Antibody mutations at a helical site on a Knr4/Smi1-like protein

An aspartate, its negative charge set among the hydrophobic side chains of a short helix, marks the site studied here on a Knr4/Smi1-like domain-containing protein from Actinomycetes. The binder is an antibody Fv. All structures are computer models, and every effect on binding is predicted from them, not measured.

Target sequence: MNAPASERELRDLEAALGQSLPRALRELLLVSDGVVDADGTDVVWSAEHIGLTNAEFRGSADFRMLYMPFDALVFFGDNGGGDQFAAVRTPERDDVFVWDHENDSRTWVAARLETYLRGALSRPGEDWYR

Starting heavy-chain and light-chain sequences: VH: QVQLQESGPGLVKPSETLSLTCTVSGFSVSSSYWKWVRQAPGKGLEWLGVIYGKGRPAYNTPFTSRLTISVDTSKNQFSLKLSSVTAADTAVYYCARHVSLGAFHWGQGTLVTVSS VL: EIVLTQSPDFQSVTPKEKVTITCRASQSVSSFLHWYQQKPDQSPKLLIKHASLLQSGIPSRFSGSGSGTDFTLTINSLEAEDAATYYCQQSHVFPYTFGQGTKLEIK

Numbering runs sequentially along each chain. The aspartate, target Asp62, forms a salt bridge with heavy-chain Lys35 and hydrogen bonds with heavy-chain His98 and light-chain Tyr96. Beside it, heavy-chain Tyr33 lies against target Phe63 and Leu66, while heavy-chain Leu101 reaches target Leu52 and Glu56. Each mutant is made from the best design so far and compared with it.

The first mutant, heavy-chain G102N + light-chain Y96S, is predicted to weaken binding greatly. The glycine only grazes target Glu56 and Asp62, and the tyrosine hydrogen-bonds to Asp62. Asparagine may crowd the site, or serine may fall short of the aspartate, but the mutant yields no reliable bound structure and neither mutation can be singled out.

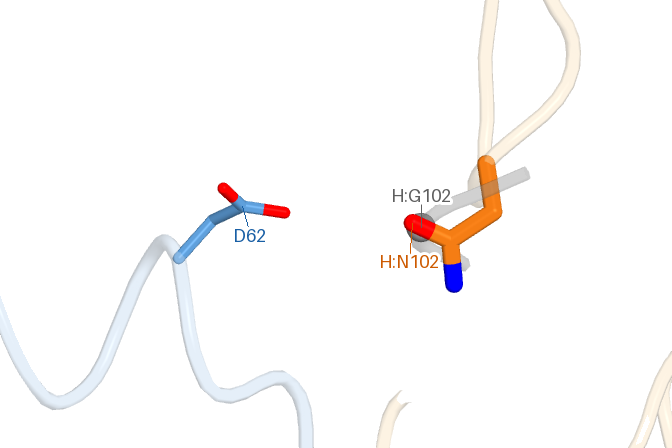
Heavy-chain G102N is overlaid on the earlier design's pose near target Asp62, with the old side chain gray, the new one orange and the target blue. The close-ups each come from a single predicted structure, whose polar contacts are dashed; the text goes by what most predictions agree on, which may be fewer bonds.

Heavy-chain H98L comes out far behind in the prediction. The histidine rests against target Asp62 and hydrogen-bonds to both it and Glu56. Leucine's side chain cannot make such bonds, which may matter in these starting surroundings, although the modelled complex is too uncertain to tell.

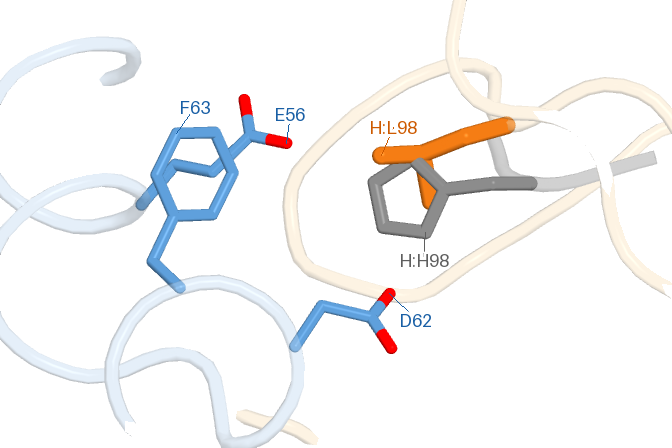
Heavy-chain H98L is shown with target Glu56, Asp62 and Phe63.

Light-chain Y96N is predicted to strengthen binding. Asparagine keeps the hydrogen bond to target Asp62 with a much smaller side chain, perhaps letting nearby loops settle differently. Heavy-chain Tyr52 gains packing against target His101, and light-chain His92 against target Gly59. Meanwhile, heavy-chain His98 lets go of target Asp62, and light-chain Phe32 of target Ser60. Y96N is carried forward.

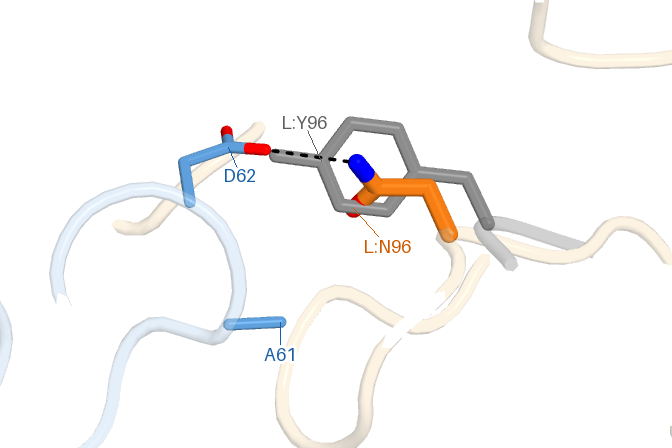
Light-chain Y96N is shown with target Ala61 and Asp62.

Heavy-chain L101D is predicted to diminish binding. The leucine now lies along target Leu52, Ala55 and Glu56. Aspartate preserves the backbone hydrogen bond to Glu56 but gives up that packing and brings a negative charge close to the glutamate. Both changes probably contribute.

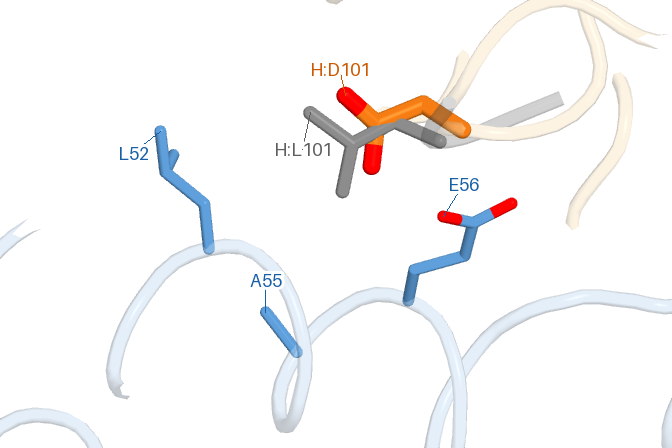
Heavy-chain L101D is shown with target Leu52, Ala55 and Glu56.

Heavy-chain L101Y comes out behind in the prediction. Tyrosine retains the backbone hydrogen bond and the contacts with target Leu52 and Glu56, but neither it nor light-chain Phe32 packs against target Ala55. The aspartate mutant loses the same Ala55 contacts, suggesting that leucine fits this helix better than either replacement.

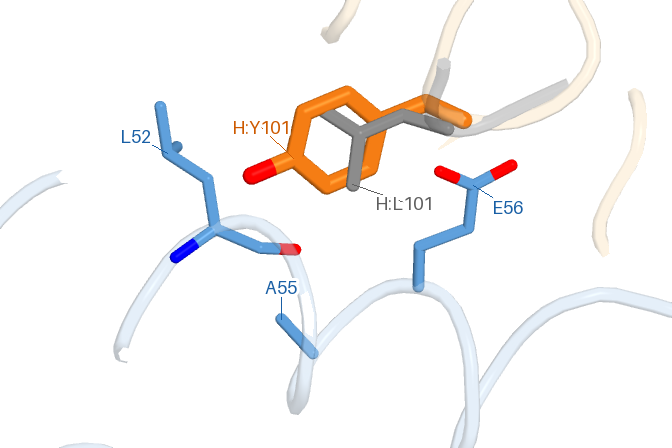
Heavy-chain L101Y is shown with target Leu52, Ala55 and Glu56.

With heavy-chain L101F + light-chain S91H, binding is predicted to weaken sharply, and the antibody cannot be placed with confidence. Phenylalanine may share tyrosine's poorer fit along target Leu52, Ala55 and Glu56. The serine's backbone hydrogen-bonds to that of target Ala61, a close approach that a histidine ring could obstruct. How the loss divides between the mutations is unknown.

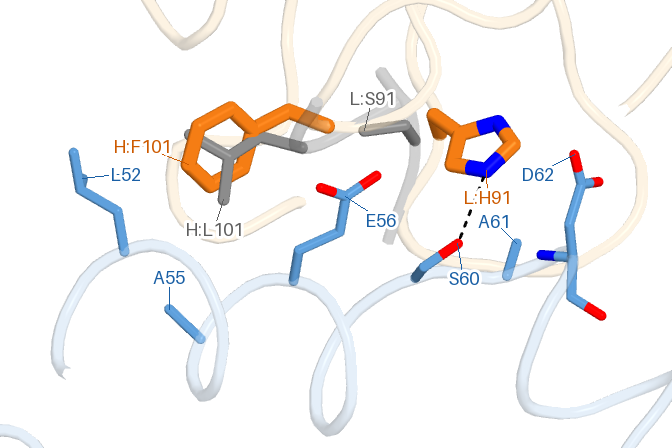
Heavy-chain L101F and light-chain S91H are shown with target Leu52, Ala55, Glu56, Ser60, Ala61 and Asp62.

Heavy-chain H98D + light-chain H92N falls far behind in the prediction. Heavy-chain His98 hydrogen-bonds to target Glu56, so an aspartate there could be repelled. Light-chain His92 bonds to the backbone of target Gly59 and, through its own backbone, to target Arg64, an arrangement that asparagine may disturb. No dependable complex emerges to separate these explanations.

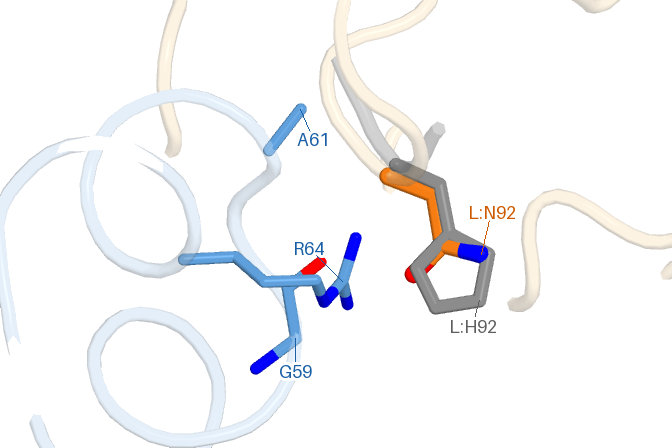
Light-chain H92N is overlaid on the earlier design's pose near target Gly59, Ala61 and Arg64.

Heavy-chain Y33R is predicted to diminish binding greatly. The tyrosine nestles against target Phe63, Leu66 and Tyr67 and hydrogen-bonds to the last of these. Arginine's contacts remain unresolved, but a flexible, charged side chain is probably a poor substitute for a ring on this largely hydrophobic patch.

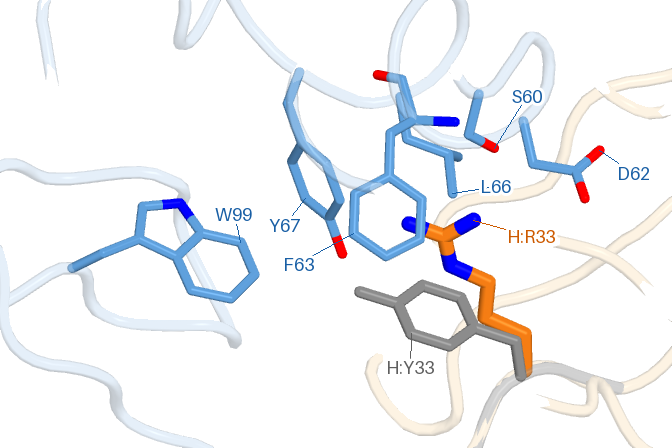
Heavy-chain Y33R is overlaid on the earlier design's pose among target Asp62, Phe63, Leu66, Tyr67 and Trp99.

For light-chain S91L, the prediction is a large weakening of binding, with no trustworthy docked arrangement. The serine's hydrogen bond to target Ala61 uses only backbone atoms, so leucine could make it in principle. The likely obstacle is room for the larger side chain, which would also fit the earlier mutant carrying histidine here.

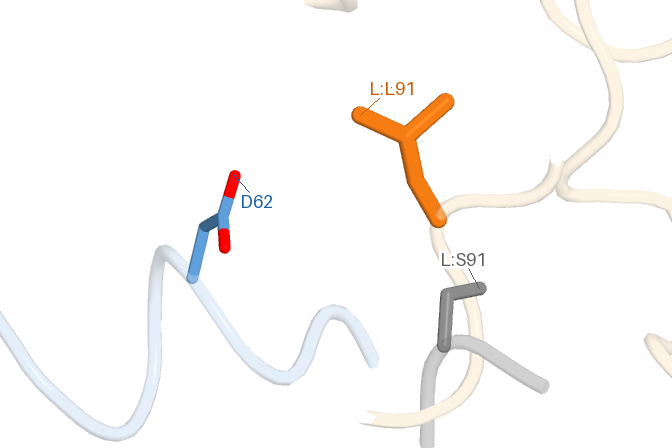
Light-chain S91L is shown with target Asp62.

Heavy-chain Y33K + light-chain F32T comes out far behind in the prediction. It removes the ring that meets target Phe63, Leu66 and Tyr67, along with the ring that covers target Ala55, Glu56 and Gly59. The new contacts cannot be assigned. By analogy with arginine, lysine could be enough to explain the loss, but threonine is not tested alone.

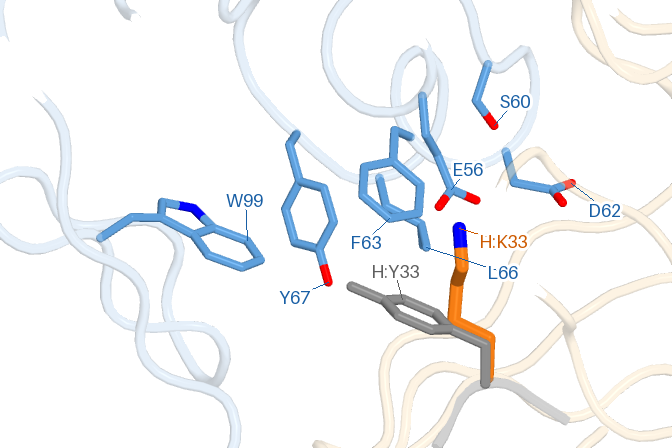
Heavy-chain Y33K is overlaid on the earlier design's pose among target Glu56, Asp62, Phe63, Leu66 and Tyr67.

Heavy-chain H98L + light-chain F94W is predicted to boost binding. Where the phenylalanine touches target Met65, the broader tryptophan spans Ala61, Asp62 and Met65. The leucine forfeits histidine's hydrogen bond to target Glu56 and only brushes the surface. Elsewhere, heavy-chain Val50 gains contact with target Leu66, and heavy-chain Leu101 leaves target Leu52.

H98L alone fares very poorly in the starting design, so its effect seems to depend on its neighbours. The tryptophan may compensate for it, but light-chain Asn96 is now present too and may have made the histidine dispensable. Both mutations join Y96N in the best design so far.

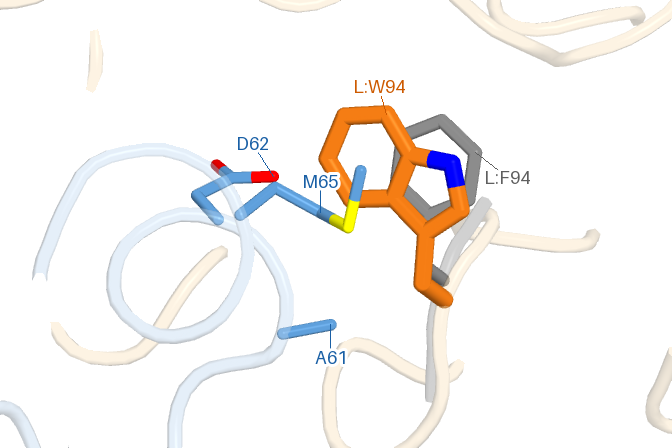
Light-chain F94W is shown with target Ala61, Asp62 and Met65.

Heavy-chain P57T comes out ahead in the prediction. Proline and threonine alike scarcely reach target Leu66, and the new contacts arise nearby in the same loop, CDR-H2. Heavy-chain Lys54 forms a salt bridge with target Glu102, and heavy-chain Arg56 leans against target Tyr67. Removing proline's backbone constraint plausibly lets the loop adjust. This mutation is also kept.

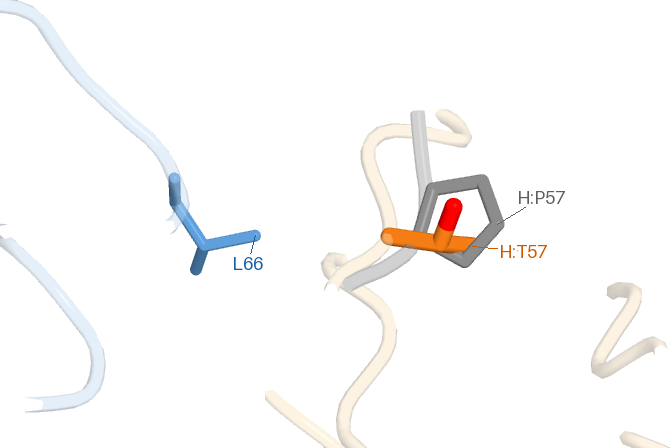
Heavy-chain P57T is shown with target Leu66.

Heavy-chain L98M is predicted to weaken binding greatly. Methionine packs against target Asp62 and Phe63, which leucine merely skims. Light-chain Phe32 gains contact with target Glu56, while heavy-chain Leu101 loses target Ala55. These modest shifts do not explain so large a drop.

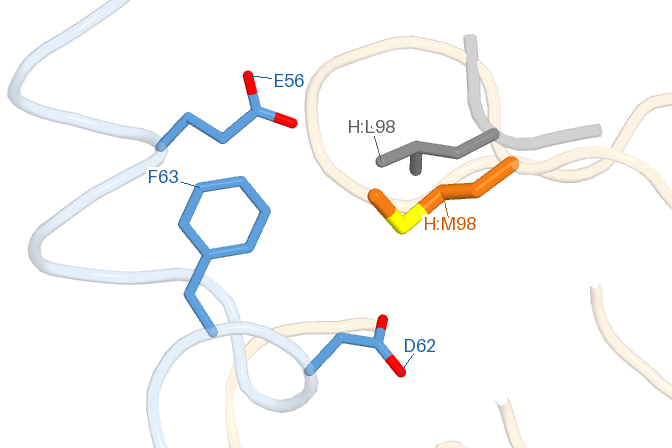
Heavy-chain L98M is shown with target Glu56, Asp62 and Phe63.

Heavy-chain Y33N is predicted to diminish binding severely, leaving no well-defined complex. Asparagine can form hydrogen bonds but is probably too small to cover target Phe63, Leu66 and Tyr67. Because it is neutral, the loss of the ring explains the mutants at this position better than charge alone does.

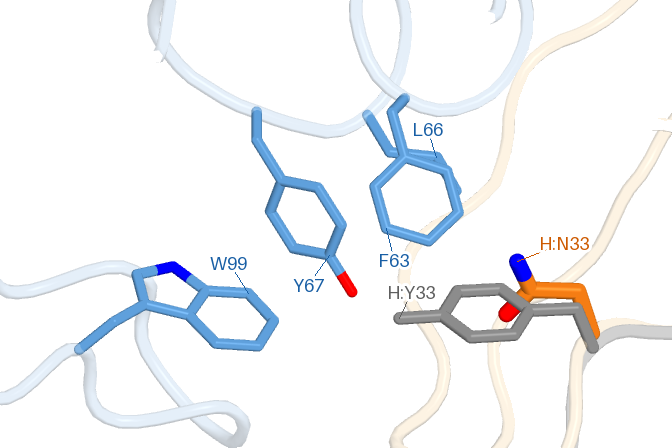
Heavy-chain Y33N is overlaid on the earlier design's pose among target Phe63, Leu66, Tyr67 and Trp99.

The best design overall carries heavy-chain P57T + H98L and light-chain F94W + Y96N. It comes out far ahead of the start in the prediction, and its interface is modelled with confidence.

Final sequences: VH: QVQLQESGPGLVKPSETLSLTCTVSGFSVSSSYWKWVRQAPGKGLEWLGVIYGKGRTAYNTPFTSRLTISVDTSKNQFSLKLSSVTAADTAVYYCARLVSLGAFHWGQGTLVTVSS VL: EIVLTQSPDFQSVTPKEKVTITCRASQSVSSFLHWYQQKPDQSPKLLIKHASLLQSGIPSRFSGSGSGTDFTLTINSLEAEDAATYYCQQSHVWPNTFGQGTKLEIK

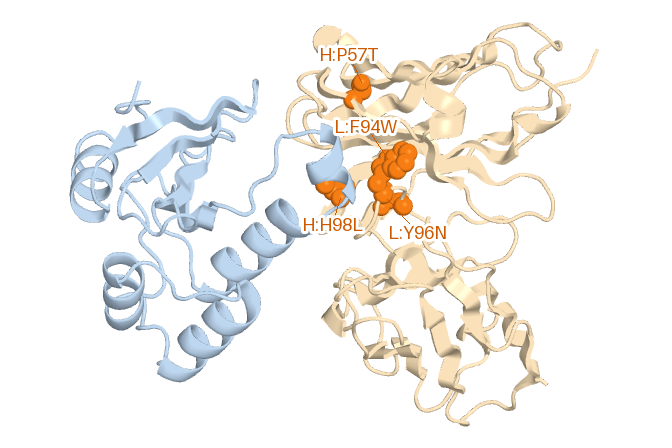
The whole final complex is shown with the target pale blue, the antibody pale orange and the side chains that differ from the start as orange spheres.

Against this target, the predictions favor polar partners for Asp62, supplied by heavy-chain Lys35 and a compact light-chain Asn96, with hydrophobic packing around them. They favor aromatic rings at heavy-chain Tyr33 for target Phe63, Leu66 and Tyr67, and at light-chain Trp94 for target Ala61 and Met65, the tryptophan being tested only together with heavy-chain Leu98. Heavy-chain Leu101 and light-chain Phe32 and His92 cover the target from Ala55 to Ser60, and the small light-chain Ser91 meets its backbone. Threonine at heavy-chain position 57 appears to help the basic residues of CDR-H2 reach target Glu102 and Tyr67.

The predictions disfavor replacing heavy-chain Tyr33 with a charged or small polar residue, adding bulk at light-chain position 91, placing acidic side chains beside target Glu56, and using an aromatic ring at heavy-chain position 101 or methionine at heavy-chain position 98.